The binder covers a largely nonpolar patch of helix and loop on a cyanobacterial 2Fe-2S ferredoxin, along with part of that protein's N-terminal stretch. It is a nanobody of 122 residues, numbered sequentially along its chain rather than by an antibody scheme. All structures here are models, and every verdict on binding is a prediction drawn from them, not a measurement.

Target sequence: MVESMAPSTAPSIAQTTYKCVSICQYQSCQRNGSAEVLAMFQQLRLPEFTVSGCGCLGQCSSGPTVKVNPDDVWYCRVKPTDVPEIIEQHLQEGKPVDRLLHPRIHPRFY

Starting nanobody: EVQLQASGGGFVQPGGSLRLSCAASGAISSMSSAGWFRQAPGKEREFVSAIYLKYPNLHYYADSVKGRFTISRDNSKNTVYLQMNSLRAEDTATYYCAWGDRFFGYPAEVYWGQGTQVTVSS

Folding the sequences together gives this model.
Amino acid sequence: MVESMAPSTAPSIAQTTYKCVSICQYQSCQRNGSAEVLAMFQQLRLPEFTVSGCGCLGQCSSGPTVKVNPDDVWYCRVKPTDVPEIIEQHLQEGKPVDRLLHPRIHPRFY
Amino acid sequence: EVQLQASGGGFVQPGGSLRLSCAASGAISSMSSAGWFRQAPGKEREFVSAIYLKYPNLHYYADSVKGRFTISRDNSKNTVYLQMNSLRAEDTATYYCAWGDRFFGYPAEVYWGQGTQVTVSS
Repeated sequence: MVESMAPSTAPSIAQTTYKCVSICQYQSCQRNGSAEVLAMFQQLRLPEFTVSGCGCLGQCSSGPTVKVNPDDVWYCRVKPTDVPEIIEQHLQEGKPVDRLLHPRIHPRFY
Repeated sequence: EVQLQASGGGFVQPGGSLRLSCAASGAISSMSSAGWFRQAPGKEREFVSAIYLKYPNLHYYADSVKGRFTISRDNSKNTVYLQMNSLRAEDTATYYCAWGDRFFGYPAEVYWGQGTQVTVSS
């Protein structure tokens, strides 16, 4: 039986750590699949984050580029199949996905 | 066309455990999410937990049940479960399972099961 549900019954995002995911939708990132990356984040919404498309982030040669705020974490070459791992490991558990980190923005230290 | 059968409710003492089951049938192939809501007498229905059916590691819990309740899905069945441990009197409610698309989206269309009563009393 289909019943409409008022939005007030859905979970709210108040009182959780809140992250904003920006996904570059500039033409070269779109050619490399950034629209599909955005769609995957939108399909897998959770109260811990919002997601939106944005203009060029200056890193399109390494696209699809994904930036997570307020963490200031930049991912590059993100594929739709990477999205569940980003959500689970980074957005829910707080640990960035090292293999996807933009190497020039997030250099390794010893 | 979508039918949801919730079961597993009952009476327990505080600190006890119950496992709720929700079996879905019908035209459910387009649904992305399933979950549990509850309603105590005189209160509005409230969210308990939800899970993404294709990505069951992606799940979410209301703060009031985190650490005590676990939502899961049987990979071979159209069935989701709610394992409820360390039950408290405030968990007393009618529990409703729900299946739908984009529980965290707006607007949300949700199919509801019949409720199953959980009563926690000393």

At the outset, the nanobody's CDR2 loop lies against the target's Leu44 to Leu46 and the helix bearing Pro84, Ile87 and Glu88, while CDR3 and the framework meet the N-terminal stretch and the loop around Pro47. Each mutant is compared with the parent, the best design so far. Mutated residues always belong to the binder, and the residues they touch belong to the target.

## Mutant 1

Problem: What follows from changing tyrosine 52 to phenylalanine, phenylalanine 104 to asparagine, valine 110 to threonine and tyrosine 111 to tryptophan? Tyr52 rests on Leu44 and Leu46 and hydrogen-bonds to the Arg45 backbone. Phe104 covers Pro11 and Arg45 to Pro47, Val110 pairs backbones with Glu3, and Tyr111 touches Met1 and Val2.

Solution: Predicted affinity decreases sharply, and no reliable pose emerges. Losing both a hydroxyl and a broad aromatic contact may be responsible, but the mutations cannot be judged separately.

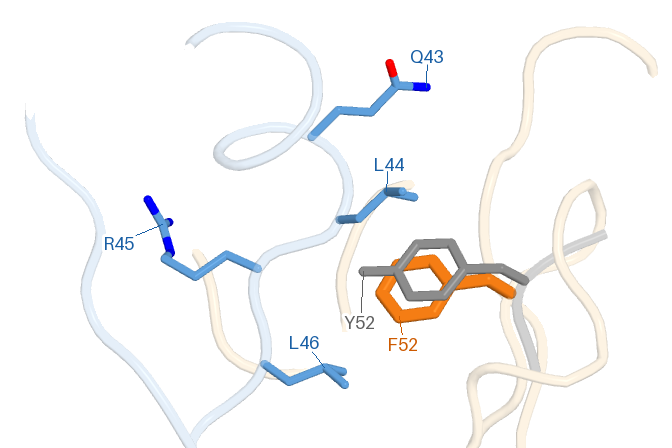
Tyrosine 52 to phenylalanine beside the target's Gln43 to Leu46, with the old side chain gray, the new one orange and target residues blue. Throughout, dashed lines are the polar contacts of just the one model drawn; the text counts only contacts that most of the models share.

## Mutant 2

Problem: How does tyrosine 106 to glutamine fare, at a CDR3 position with no stable target contact?

Solution: The mutation is predicted to be helpful, and this mutant becomes the parent. Gln106 makes no lasting contact either, so the contacts do not explain the gain.

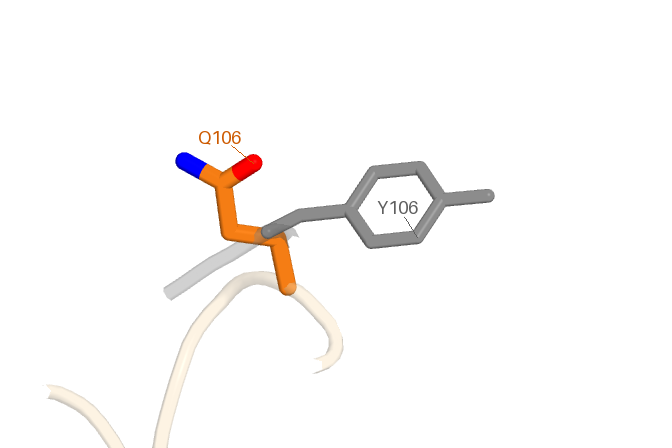
Tyrosine 106 to glutamine, with no target residue near enough to draw.

## Mutant 3

Problem: What does alanine 34 to proline do in CDR1, where the alanine has no regular partner on the target?

Solution: The modelled interface deteriorates badly. Pro34 also stays clear of the target, but the pose shifts: the binder's Phe104 loses Pro47, and its framework Arg45 meets Pro7. Proline restricts the backbone and lacks an amide hydrogen, so it may distort the support for the loops.

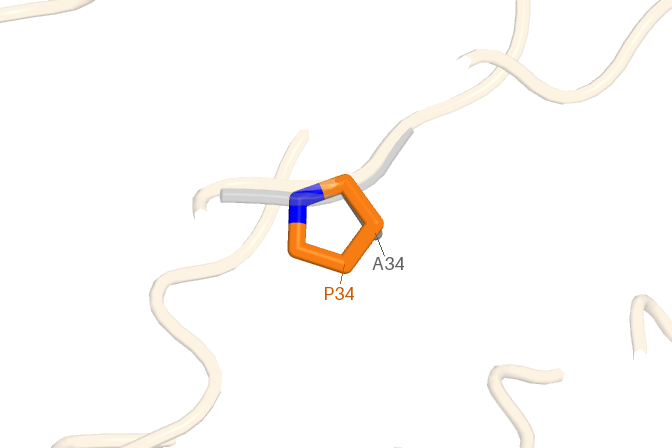
Alanine 34 to proline, with no target residue in drawing range.

## Mutant 4

Problem: What comes of leucine 53 to isoleucine, arginine 102 to leucine and proline 107 to threonine? Of the old residues, only Pro107 reaches the target, brushing Thr9.

Solution: Predicted affinity increases, and all three mutations are carried forward. Leu102 grazes Ala10 and Ile13, while Ile53 and Thr107 make no steady contact. The binder's Phe103 takes over Leu46 and Pro47 from Phe104. A rearranged CDR3 may fit this nonpolar patch better, though no single mutation can be credited.

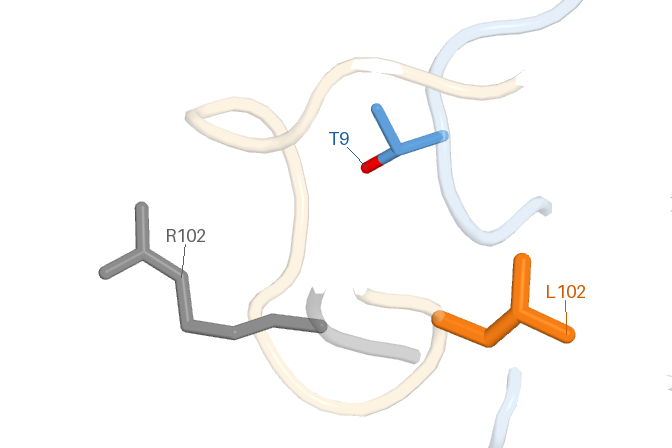
Arginine 102 to leucine near the target's Thr9.

## Mutant 5

Problem: What is the effect of tyrosine 52 to serine, tyrosine 55 to aspartate, phenylalanine 103 to methionine and threonine 107 to serine? Tyr52 holds Leu44 to Leu46, Tyr55 covers Met40, Leu44 and Pro84, and Phe103 lies on Ile13 and Arg45 to Pro47. Thr107 is free.

Solution: The predicted effect is strongly negative, with no dependable pose. Removing three aromatic rings probably strips away much of the nonpolar packing.

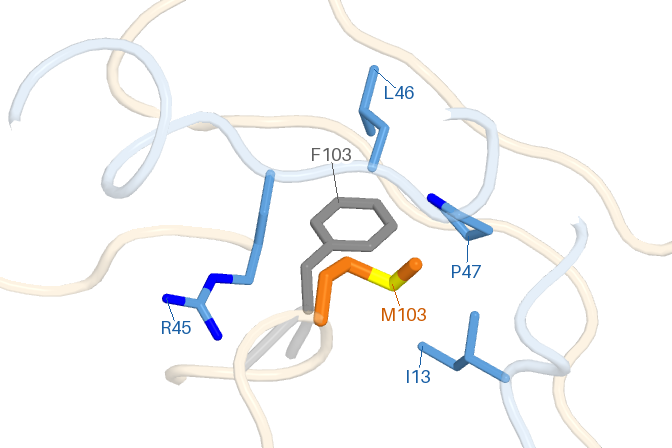
Phenylalanine 103 to methionine among the target's Ile13, Arg45, Leu46 and Pro47.

## Mutant 6

Problem: How do leucine 102 to arginine, glutamine 106 to tyrosine and valine 110 to isoleucine combine? In this parent, Leu102 grazes Ala10 and Ile13, Gln106 brushes Thr9, and Val110 has no steady partner.

Solution: The set is predicted to be very harmful. Arg102 just reaches Gln42, and Tyr106 and Ile110 hold nothing. The pose shifts, parting the binder's Phe37 from Pro11 and its Phe47 and Tyr60 from Ile13. Two mutations undo earlier changes, and the loss of framework packing may explain the cost.

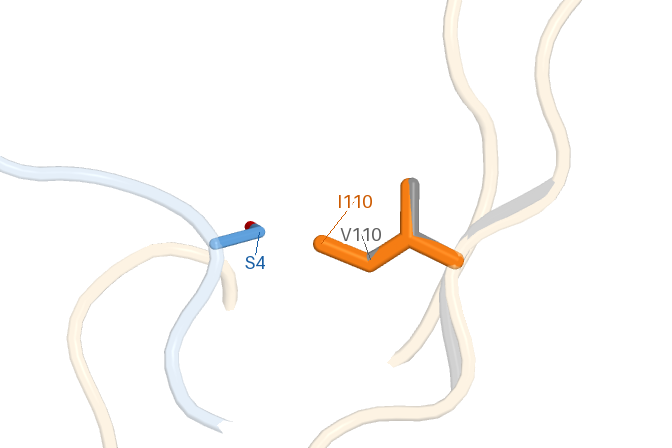
Valine 110 to isoleucine near the target's Ser4.

## Mutant 7

Problem: What happens with tyrosine 52 to phenylalanine, glycine 105 to valine, glutamine 106 to leucine and threonine 107 to leucine? Tyr52 packs and hydrogen-bonds along Leu44 to Leu46, Gln106 skims Thr9, and the other two lack steady contacts.

Solution: Predicted affinity decreases. Phe52 keeps Leu44 and Leu46 but loses the bond to Arg45. Val105 meets Pro7, neither new leucine engages, and in the shifted pose the binder's Phe103 leaves Ile13. The missing hydroxyl is a plausible cause, though not an isolated one.

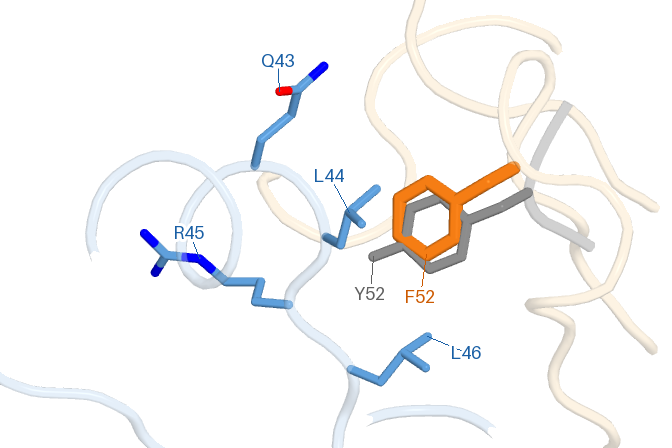
Tyrosine 52 to phenylalanine beside the target's Gln43 to Leu46.

## Mutant 8

Problem: What does tyrosine 111 to histidine do, now that Tyr111 has no stable target contact?

Solution: The mutation is predicted to be harmless but brings no clear gain, so the parent stays. His111 is also out of contact, which probably explains the indifference.

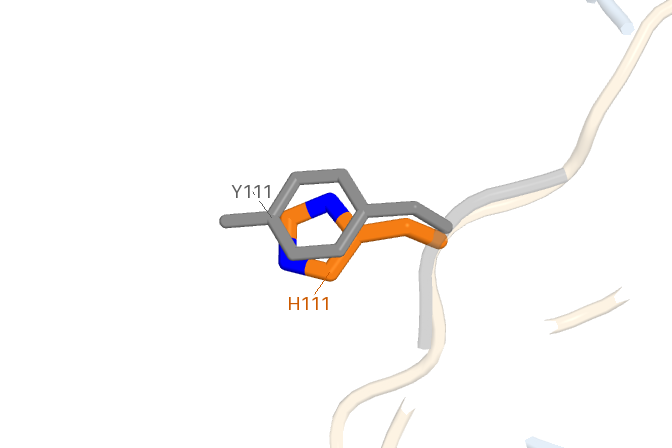
Tyrosine 111 to histidine, with no target residue close enough to show.

## Mutant 9

Problem: How does tyrosine 55 to arginine play out, where the ring covers Met40, Leu44 and Pro84?

Solution: The modelled interface deteriorates markedly. Arg55 still reaches Leu44 and Pro84 but loses Met40. A flexible, charged side chain seems a poor substitute for a flat ring on this nonpolar surface.

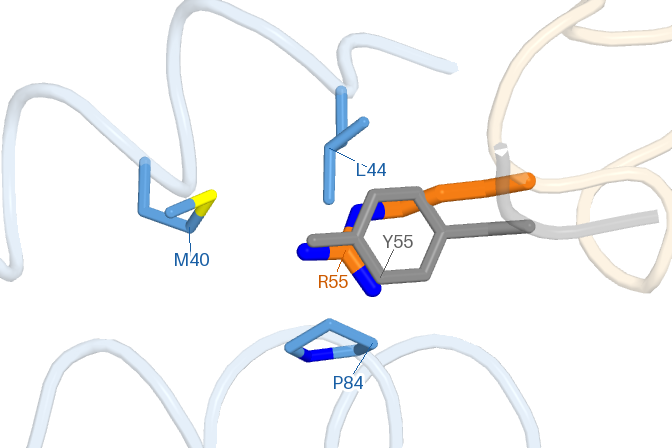
Tyrosine 55 to arginine against the target's Met40, Leu44 and Pro84.

## Mutant 10

Problem: What results from tyrosine 52 to serine, leucine 58 to asparagine and glutamine 106 to histidine? Tyr52 lies along Leu44 to Leu46, Leu58 nestles against Leu44, Ile87 and Glu88, and Gln106 brushes Thr9.

Solution: Predicted affinity decreases steeply, and the binder cannot be placed with confidence. Small polar residues at 52 and 58 probably leave the target's leucines and isoleucine poorly covered.

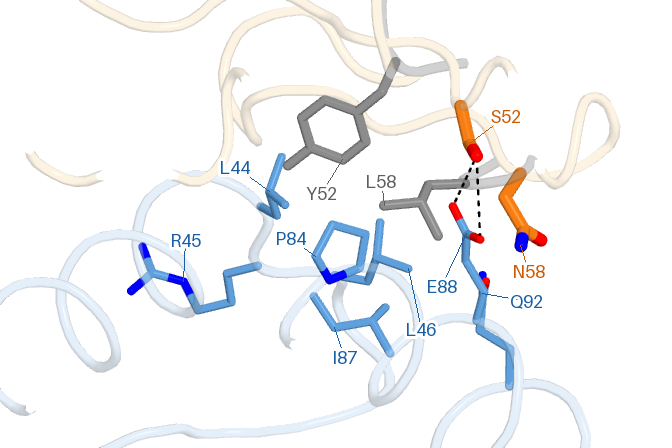
Leucine 58 to asparagine and tyrosine 52 to serine, with the target's Leu44 to Leu46, Pro84, Ile87 and Glu88.

## Mutant 11

Problem: What follows from phenylalanine 103 to glycine, given the ring's contacts with Ile13, Arg45, Leu46 and Pro47?

Solution: This single mutation is predicted to be very harmful. The binder adopts a different pose, with Gly103 only grazing Arg45. The ring likely anchors CDR3, and glycine both removes it and loosens the backbone.

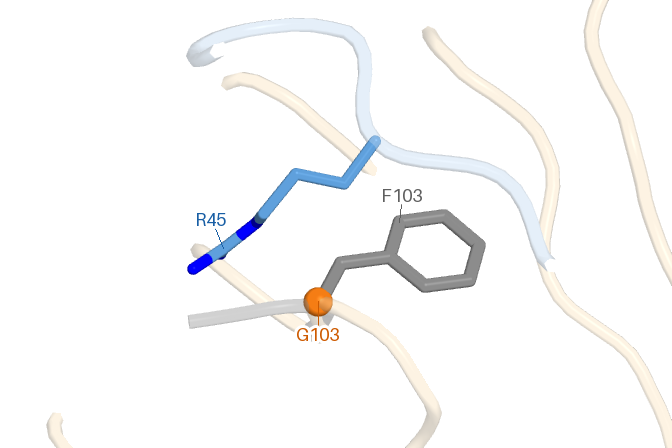
Phenylalanine 103 to glycine near the target's Arg45.

## Mutant 12

Problem: How do asparagine 57 to aspartate, leucine 58 to phenylalanine, glutamine 106 to glutamate and threonine 107 to alanine fare? Asn57 touches Glu88, Leu58 sits against Leu44, Ile87 and Glu88, Gln106 skims Thr9, and Thr107 is unengaged.

Solution: The predicted effect is heavily negative, and the pose is uncertain. Asp57 could repel Glu88, and Phe58 could crowd the leucine's niche; either might contribute.

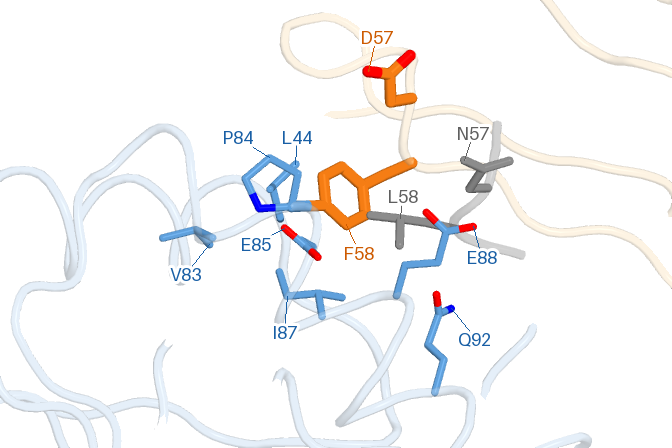
Leucine 58 to phenylalanine and asparagine 57 to aspartate, with the target's Leu44, Pro84, Ile87 and Glu88.

## Mutant 13

Problem: What comes of tyrosine 55 to lysine, phenylalanine 103 to tyrosine and phenylalanine 104 to serine? Tyr55 covers Met40, Leu44 and Pro84, Phe103 covers Ile13 and Arg45 to Pro47, and Phe104 now rests on Gln43 and Arg45.

Solution: Predicted affinity decreases greatly, with no trustworthy pose. All three mutations add polarity at packed positions. Lysine may share arginine's problem at 55, but its part cannot be separated.

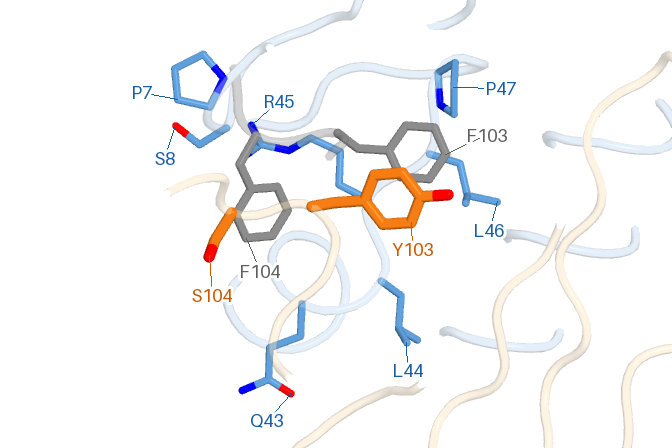
Phenylalanine 103 to tyrosine and phenylalanine 104 to serine along the target's Gln43 to Pro47.

## Mutant 14

Problem: What is the effect of leucine 58 to methionine, glutamine 106 to leucine, threonine 107 to asparagine and alanine 108 to phenylalanine? Leu58 contacts Leu44, Ile87 and Glu88, Gln106 and Ala108 brush Thr9, and Thr107 is free.

Solution: The modelled interface deteriorates severely. Met58 keeps Ile87 and Glu88 but trades Leu44 for Pro84. Leu106 gains Pro11 and Ser12, Asn107 grazes Ala6, and Phe108 finds no partner. Leucine's branched shape may matter at 58, although the contacts do not settle the cause.

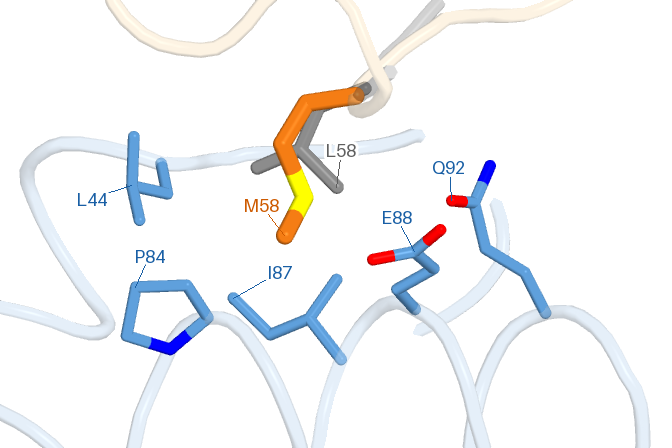
Leucine 58 to methionine among the target's Leu44, Pro84, Ile87 and Glu88.

## Mutant 15

Problem: What happens with tyrosine 52 to threonine, tyrosine 55 to valine, histidine 59 to glutamine and leucine 102 to arginine? The tyrosines span Met40, Leu44 to Leu46 and Pro84, His59 makes a backbone hydrogen bond with Gln92, and Leu102 grazes Ala10 and Ile13.

Solution: Together they are predicted to be very harmful, and the model settles on no convincing pose. Short branched side chains probably cannot reach what the two rings cover.

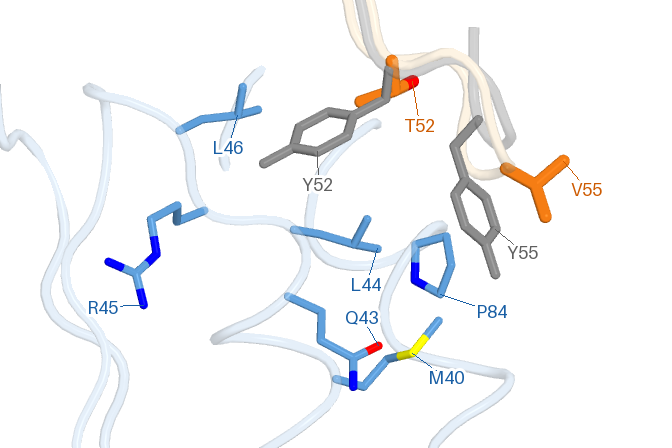
Tyrosine 52 to threonine and tyrosine 55 to valine, with the target's Met40, Gln43 to Leu46 and Pro84.

## Mutant 16

Problem: What does leucine 58 to tryptophan do at the spot bounded by Leu44, Ile87 and Glu88?

Solution: Predicted affinity decreases sharply, leaving no reliable pose. The indole is likely too large. Since smaller, aromatic and unbranched replacements also appear only in poorer mutants, the site seems to select for shape as well as hydrophobicity.

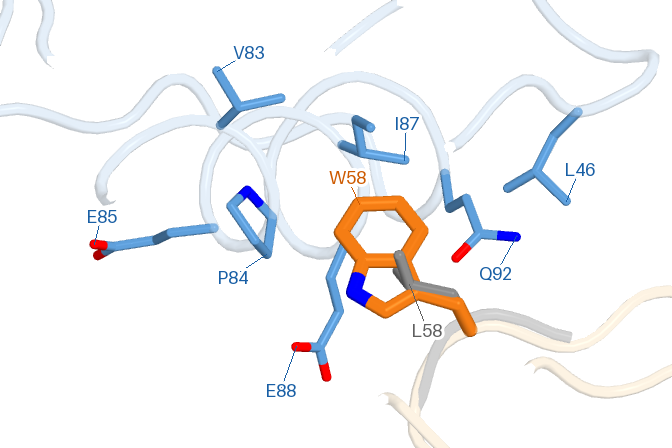
Leucine 58 to tryptophan near the target's Leu46, Pro84, Ile87 and Glu88.

## Mutant 17

Problem: How does tyrosine 52 to isoleucine fare, where the tyrosine packs against Leu44 and Leu46 and bonds to the Arg45 backbone?

Solution: The predicted effect is strongly negative, and the binder's placement is unresolved. Isoleucine is nonpolar but has neither ring nor hydroxyl. Every replacement tried here lacks one or both, suggesting that the site uses the two together.

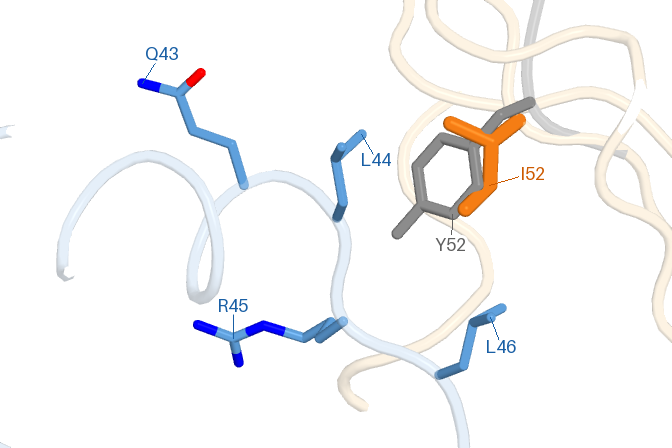
Tyrosine 52 to isoleucine beside the target's Gln43 to Leu46.

## Mutant 18

Problem: What results from asparagine 57 to glutamine, phenylalanine 104 to leucine, glycine 105 to valine and tyrosine 111 to histidine? Asn57 touches Glu88, Phe104 rests on Gln43 and Arg45, and the other two have no steady partners.

Solution: The modelled interface improves, and all four mutations are kept. Gln57 retains Glu88, Leu104 holds only Gln43, and Val105 and His111 make no stable contact. His111 was neutral alone, which points toward the others, but the contacts do not explain the gain.

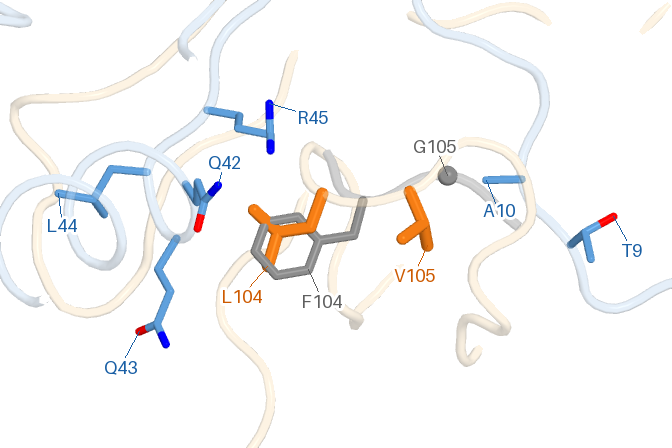
Phenylalanine 104 to leucine and glycine 105 to valine, with the target's Thr9, Ala10 and Gln42 to Arg45.

## The resulting design

Mutant 18 is the best design overall, carrying its own mutations and those of mutants 2 and 4. Its modelled interface is confident, and its predicted affinity is far above that of the start.

Final nanobody: EVQLQASGGGFVQPGGSLRLSCAASGAISSMSSAGWFRQAPGKEREFVSAIYIKYPQLHYYADSVKGRFTISRDNSKNTVYLQMNSLRAEDTATYYCAWGDLFLVQTAEVHWGQGTQVTVSS

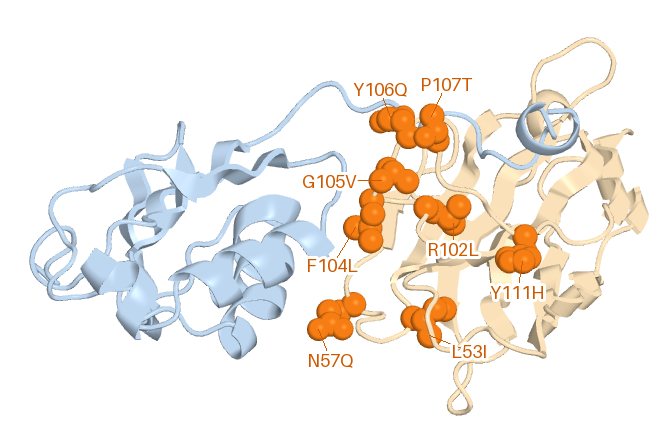
The final complex, with the target pale blue, the binder pale orange and side chains that differ from the start as orange spheres.

## What this target wants

The predictions favor a binder that covers the target's nonpolar patch with closely fitted side chains. In CDR2, that means tyrosine at 52 to pack along Leu44 to Leu46 and bond to the Arg45 backbone, tyrosine at 55 over Met40, Leu44 and Pro84, and leucine at 58 between Leu44 and the helix bearing Ile87. In CDR3, they favor phenylalanine at 103 on Ile13, Leu46 and Pro47.

Around this core, the binder's neutral Gln57 meets Glu88, and His59 makes a backbone hydrogen bond with Gln92. Its Phe37, Arg45, Phe47, Tyr60, Val110 and Trp112 hold the target's stretch from Ser8 to Ile13. The gains come from mutations at the edge of the interface or away from it, with glutamine at 106 the only one shown to help alone.

The predictions argue against shrinking the rings at 52 and 103, placing charge at 55, enlarging 58 and putting proline at 34. Dropping the hydroxyl at 52 and setting an acid at 57 beside Glu88 also look unfavorable, though both are seen only alongside other mutations.